Editing a minibinder against a bacterial CoA-binding domain-containing protein

The target was a CoA-binding domain-containing protein from bacteria, taken as this sequence: MLENPGDTVIREILAKSRRIAVVGLSSKPEKDSYRVASYMKEHGYEIIPVNPGISETLGEKAYPELRAIPYPVDIVNVFRRPEEVPQVIEAVLELNFQPVIWLQLGVVHLEAARKARAHGLTVVMDRCLMVEHRRLLGDNSR

The starting design was a minibinder of 91 residues: QVTEEEKKRIKAIYKRLKRIELALEYELRVLKRRIRRLEEKEKAGGATRRDRRLLRRLKRRRNRVIPIYEAAYRLRAKLRNYVNDDWDDDQ

A model of the two together, with the target as the first chain:
């Protein structure tokens, strides 16, 4: 049913990526978005928080929306309710570059994912960056 | 259809799973640090036979803990949509 890329592709995404915009990244350490983003930052990834409700988290400036980021990113990681995913994908489609869309574990929206894929974007859905990084790259940071 | 009483039970399970996840995540952090320290000692040529046995034991423990952590996390993630109050809200 869910057609994610295979392990080889996911491993290459993680190995080649440097900048991760995290939509819905919380400033609260107990939240999943914070835990996952903190793990990725510890493993050498540049984290760009995207959250209109905060100005900073993980020691990084937060942007209110994807369009406000003044440079390209490799991955857009989404920690939003499934019903909010279409708006995030519309925002990604308006960018001048083509990031991988990565919908977090528990975040599923089949129609929005199909739309993004139809526009040539890679979509990883219902997966956690931290879990896949640990599984596929292990302690070999990047 | 999920009743209000079932939502209460699901919320309790969700919270319990999150506590388990955090405990296992902490253990994995500790294991990672200890493994890294021993690997550095081994690379430097200073690892004793006891150090190498401990390193193998720690790696086996890590390999056993990871799937337990991930199973709890996946189950909790499936339940999140029923509890709707543990999203990373910005508003």

Every structure and every effect on binding described here was computed, and none was measured.

The first variant changed the binder's Glu21 to Leu in helix 1 and Arg80 to Trp in helix 2, and predicted affinity decreased sharply. Glu21 had formed a salt bridge with target Arg35, while binder Arg80 had paired with target Asp32 and hydrogen-bonded to the backbone of target Leu105. Afterward, the model could not place the binder reliably. Losing two charge pairs was a plausible cause, though neither edit could be blamed alone. The starting design stayed.

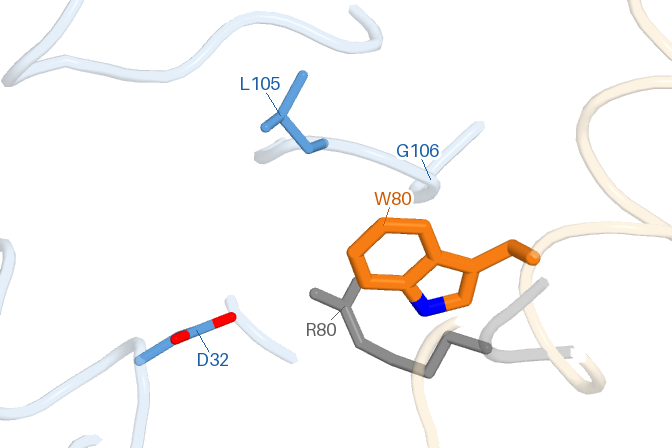
Binder Arg80 to Trp, with the old side chain in gray, the new one in orange, and target Asp32, Leu105 and Gly106 in blue. Here and below, any dashes link polar atoms that lie close in one sampled model; some don't hold up in repeat predictions, and the text doesn't count them.

Changing Asn84 to Gly, in the binder's tail loop, left predicted affinity about the same. The asparagine had hydrogen-bonded to target Arg81, which glycine only grazed. That bond apparently contributed little here, and the edit was not kept.

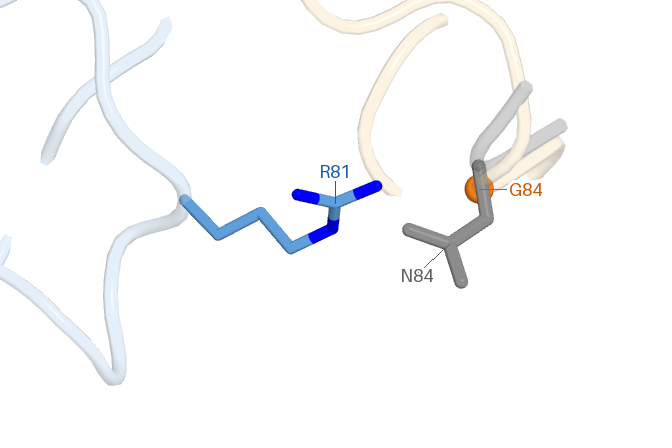
Binder Asn84 to Gly, beside target Arg81.

Next came Ile66 to Val in the binder's helix 2, together with Asp90 to Gln in its tail, and the predicted effect was neutral. Ile66 had rested against target Arg134, and Asp90 had formed a salt bridge with target Arg80. Neither replacement held a lasting contact. Binder Asp88, however, gained contacts with target Phe79 and the backbone of target Asp32, which may have compensated. Neither edit was carried forward.

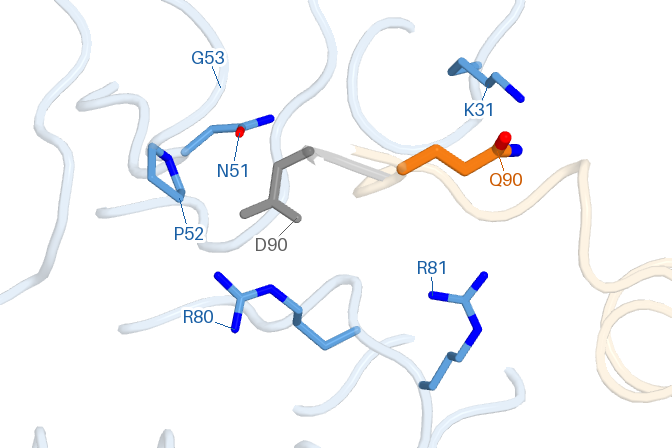
Binder Asp90 to Gln, with target residues including Lys31, Arg80 and Arg81.

With Tyr73 to Met in helix 2, the binder was more likely to bind, by the model. Tyrosine had lain against target Leu105, Cys128 and Val131 and hydrogen-bonded to target Gln104. Methionine gave up the hydrogen bond but kept the packing. This suggested that a flexible, nonpolar chain suited that hydrophobic patch better than a rigid ring did. The variant became the best design so far.

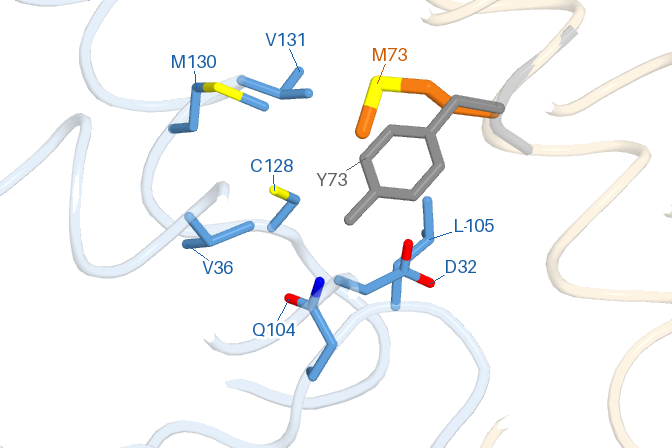
Binder Tyr73 to Met, among target residues including Gln104, Leu105, Cys128 and Val131.

On that background, Tyr14 to Met in the binder's helix 1 brought a large increase in predicted affinity. The tyrosine had only brushed target Asp32, and methionine had no stable partner, so local contacts did not explain the gain. The binder shifted as a whole: its Leu28 met target Arg134, its Ile66 met target Arg135, and its Arg62 paired with target Asp139. Its Asp86 also moved away from the like charge of target Asp32, while contacts with target Phe79 and the Leu105 backbone were lost. The benefit may have come from this new seating. Met14 joined Met73 in the best design so far.

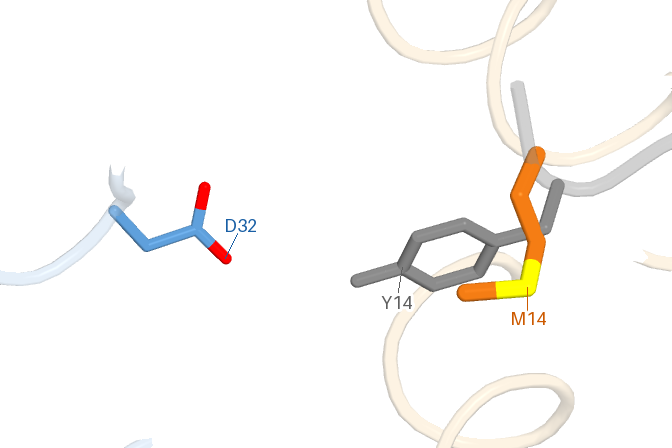
Binder Tyr14 to Met, shown with target Asp32.

Trp87 to Tyr, in the binder's tail, had a negative predicted effect. Tryptophan had spread across target Arg80, Arg81 and Pro82, whereas the smaller ring reached only the arginines. Elsewhere, binder Leu22 lost target Arg35, and binder Asp88 picked up target Ser26. Reduced packing may have accounted for the decline, and the variant was set aside.

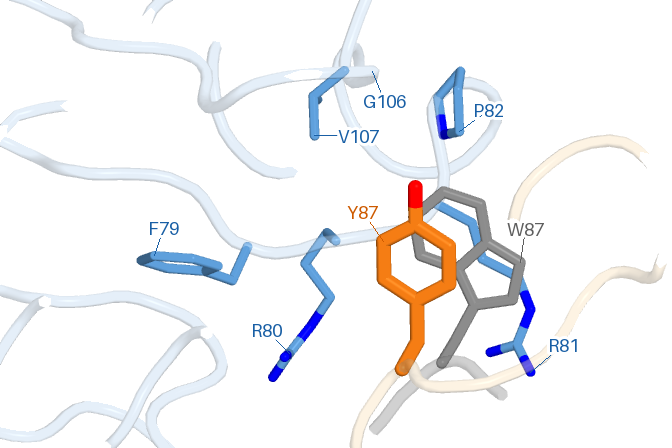
Binder Trp87 to Tyr, with target Phe79 through Pro82, Gly106 and Val107.

When Arg74 was changed to Asn in helix 2, the binder became far less likely to bind, by the model. Arginine had leaned on target Leu105 and held target Asp126 through both a salt bridge and a backbone hydrogen bond. The short, neutral asparagine scarcely reached Leu105, and binder Leu28, Arg62 and Ile66 lost the contacts gained with Met14. These target loops seemed to call for length and positive charge, despite target Arg127 nearby. Arg74 was retained.

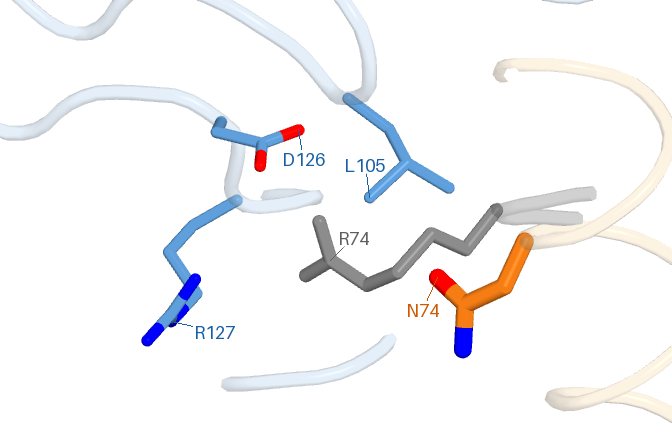
Binder Arg74 to Asn, near target Leu105, Asp126 and Arg127.

Predicted affinity decreased with Glu25 to Arg, a charge reversal in the binder's helix 1. Glutamate had formed a salt bridge with target Arg35. The new arginine still touched that residue but set positive charge against positive charge, a likely source of the penalty. Binder Lys18, Leu22 and Leu28 also lost contacts along the same helix, and the edit was dropped.

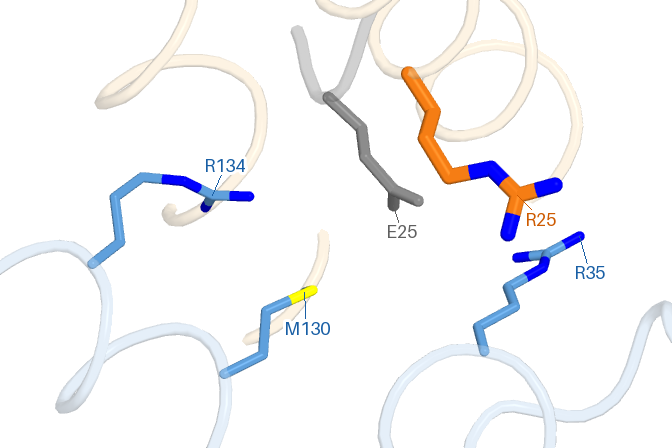
Binder Glu25 to Arg, with target Arg35, Met130 and Arg134.

Another variant combined the binder edits Glu25 to Phe and Trp87 to Tyr, and its predicted effect was negative. Phenylalanine replaced the salt bridge with packing against target Arg35 and Met130. Tyrosine kept target Arg81 and Pro82 but let go of target Arg80. Because Trp87 to Tyr had been unfavorable alone, the decline could not be assigned to phenylalanine. The best design so far was unchanged.

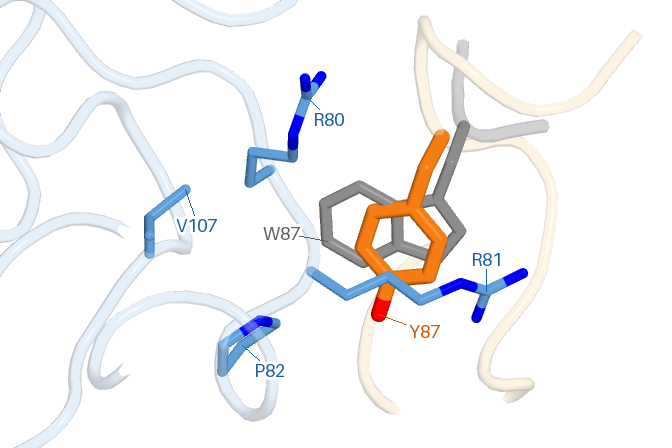
Binder Trp87 to Tyr, alongside target Arg80, Arg81, Pro82 and Val107.

Lys32 to Arg in helix 1, paired with Asp90 to Asn in the tail, made the binder less likely to bind, by the model. Lysine had hydrogen-bonded to target His43, while arginine lay against the similarly charged target Arg134. Binder Ile66 and Tyr69 lost packing as well. Position 90 had no persistent contact before or after, so repulsion at position 32 was a reasonable suspicion, though it was not tested separately. Both edits were discarded.

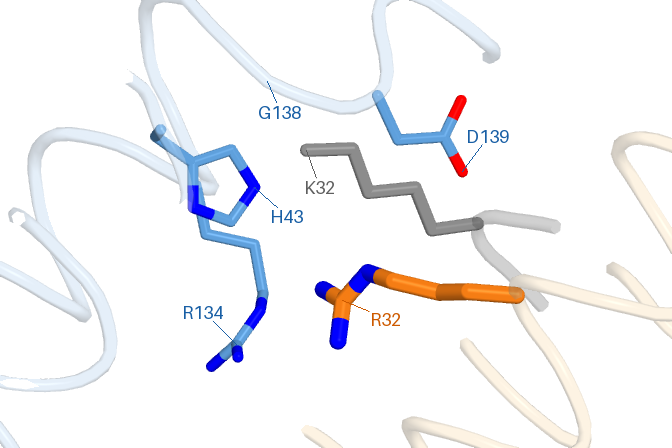
Binder Lys32 to Arg, with target His43, Arg134, Gly138 and Asp139.

Predicted affinity was essentially unchanged by Leu22 to Phe in the binder's helix 1. Both side chains rested on target Arg35, whose hydrocarbon stem can accommodate a nonpolar neighbor. The larger ring found no additional partner, and leucine stayed.

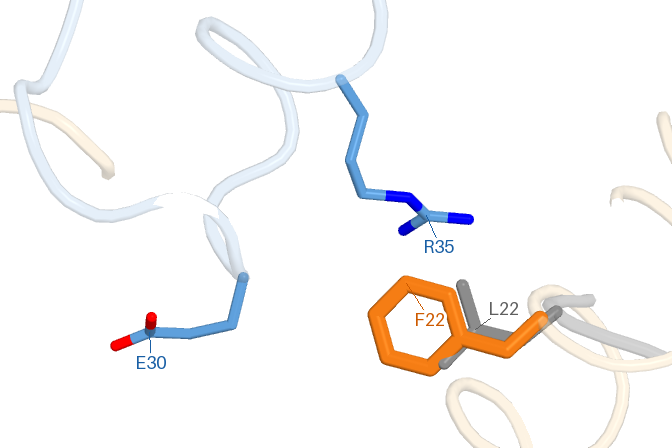
Binder Leu22 to Phe, near target Glu30 and Arg35.

Glu21 to His in the binder's helix 1, made along with Asp90 to Phe in its tail, had a strongly negative predicted effect. Histidine lost the salt bridge to target Arg35 and hardly met the target. Phenylalanine, unlike the aspartate, settled against target Gly24, Asn51, Pro52 and Arg80. The binder shifted, losing hydrogen bonds to target Glu30 and His43. Either the missing charge pair or the newly engaged tail could have been responsible, and neither edit was kept.

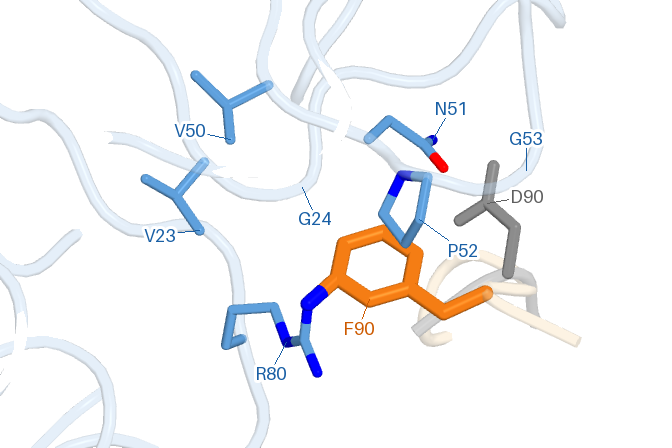
Binder Asp90 to Phe, among target residues including Gly24, Asn51, Pro52 and Arg80.

In the binder's helix 2, Ile66 to Glu decreased predicted affinity. Isoleucine had lain against both target Arg134 and Arg135. Glutamate made a salt bridge with Arg134 but no longer touched Arg135. A charged group pays a price for leaving water, and here the new pair perhaps failed to cover that cost and the lost packing. Ile66 remained.

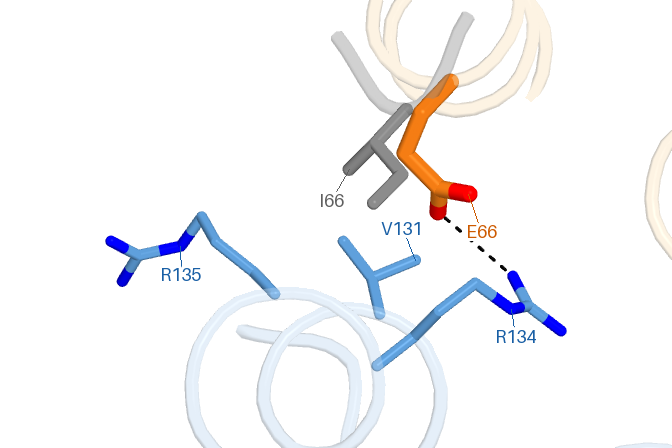
Binder Ile66 to Glu, beside target Val131, Arg134 and Arg135.

With Lys59 to Gln in helix 2 and Asp86 to Glu in the tail, the binder was about as likely to bind as before, by the model. Lys59 had only skimmed target Asp139, and glutamine made no regular contact. Lengthening Asp86 cost its salt bridge with target Lys31. New contacts from binder Arg62 to target Arg134 and Gly138 may have offset that loss. The variant was not adopted.

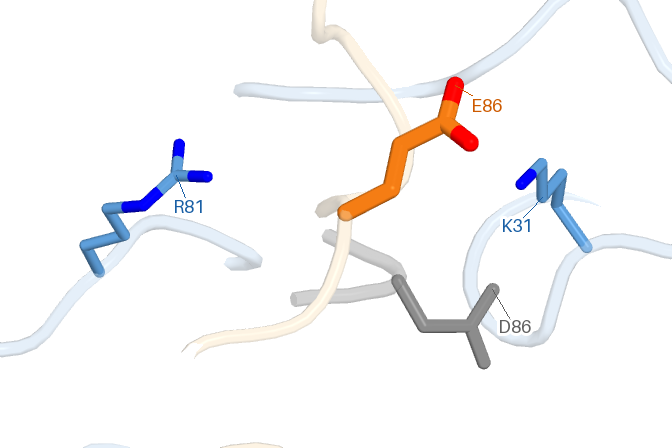
Binder Asp86 to Glu, with target Lys31 and Arg81.

Tyr69 to Glu in the binder's helix 2 was then combined with Trp87 to Tyr in its tail, and predicted affinity increased. Tyr69 had packed against target Met130 and Val131, whereas glutamate formed salt bridges with both target Arg35 and Arg134. Binder Met73 now reached target Met130. Tyr87 touched only target Arg81, but binder Asn81 took up target Pro82. Since Trp87 to Tyr alone had been unfavorable on the same background, the gain pointed to Glu69, probably through linking arginines on two target helices. Both edits entered the best design so far.

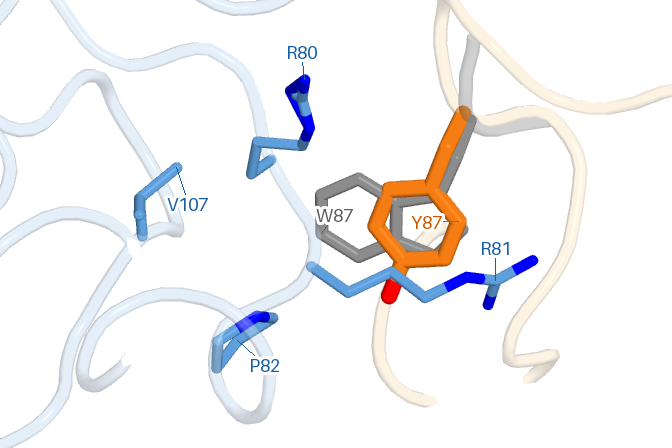
Binder Trp87 to Tyr, shown with target Arg80, Arg81, Pro82 and Val107.

One position along the binder's helix 2, Glu70 to Pro caused a large decrease in predicted affinity. Proline kept the contact with target Val131 and removed a like charge near target Glu132. But proline lacks the backbone hydrogen that a helix relies on, and it may have distorted this one. Consistent with that, binder Ile66 came away from target Arg134 and Arg135. The edit was rejected.

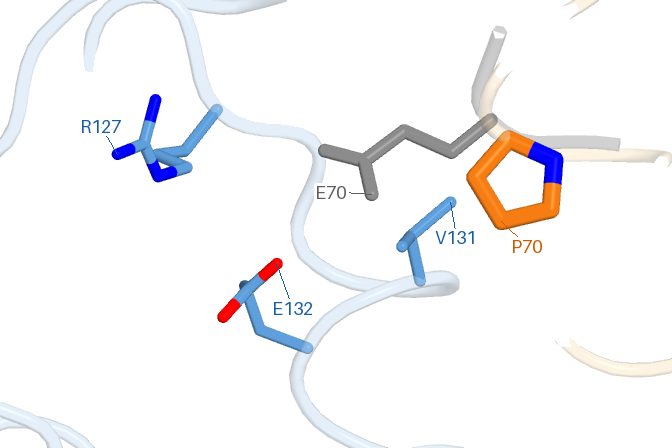
Binder Glu70 to Pro, near target Arg127, Val131 and Glu132.

For Asp86 to Leu in the binder's tail, the predicted effect was negative. Leucine exchanged the salt bridge with target Lys31 for packing against target Arg81, while binder Asn81 lost target Pro82 and binder Asn84 lost its backbone hydrogen bond to target Arg81. The earlier variant with Glu86 had lost the same salt bridge without evident cost, so disturbance of the neighboring contacts may have mattered more. Asp86 was kept.

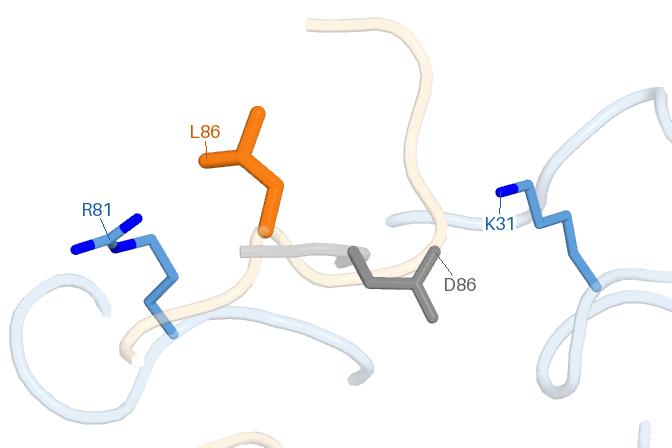
Binder Asp86 to Leu, alongside target Lys31 and Arg81.

Met73 to Phe in helix 2 left the binder much less likely to bind, by the model. The ring kept target Leu105, Cys128 and Met130, lost target Val131, and added target Asp32 and Val36. Farther away, binder Asn81 and Asn84 lost their contacts with target Pro82 and Arg81. Tyrosine and phenylalanine had now both fared worse than methionine, suggesting that a rigid ring fitted this patch poorly even when it touched more of the target. Methionine stayed.

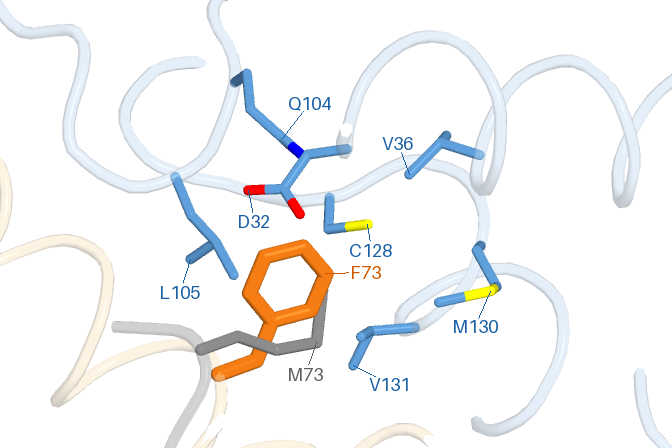
Binder Met73 to Phe, among target residues including Asp32, Val36, Leu105, Cys128, Met130 and Val131.

The best design overall carried Tyr14 to Met, Tyr69 to Glu, Tyr73 to Met and Trp87 to Tyr, and by the model it was far more likely to bind than the starting design, with a confidently predicted interface.

Its sequence was: QVTEEEKKRIKAIMKRLKRIELALEYELRVLKRRIRRLEEKEKAGGATRRDRRLLRRLKRRRNRVIPIEEAAMRLRAKLRNYVNDDYDDDQ

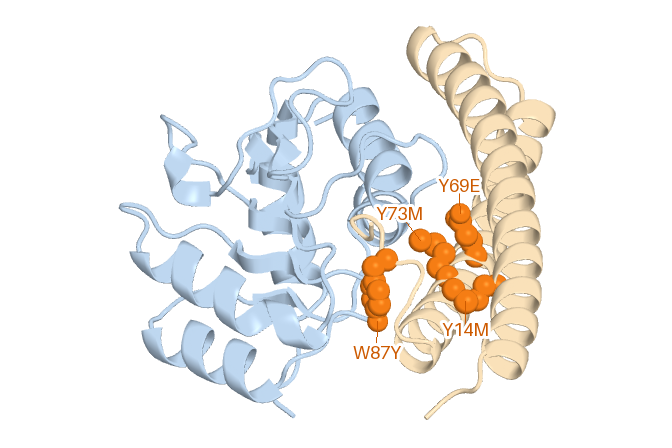
The whole final complex, with the target in pale blue, the binder in pale orange, and the side chains that differ from the start as orange spheres.

Taken together, the predictions favored a binder that met this target's small hydrophobic patch with a flexible side chain and matched the charges around it. At binder position 73, methionine suited target Leu105, Cys128, Met130 and Val131. Glutamates at binder positions 21, 25 and 69 gathered around target Arg35, with Glu69 also reaching target Arg134. Binder Arg74 supplied a long, positive partner for target Asp126, and binder Arg76 and Arg80 paired with target Asp32, although those two were never changed alone.

Toward the edges, the model preferred the binder's nonpolar Ile66 to glutamate and its acidic Asp86 to leucine. It strongly favored Met14, apparently for an indirect effect on seating, whereas Tyr87 was carried along without showing a benefit of its own. The predictions argued against an aromatic ring at binder position 73, proline within helix 2, a short neutral residue at position 74, and added positive charge facing target Arg35 or, less certainly, target Arg134.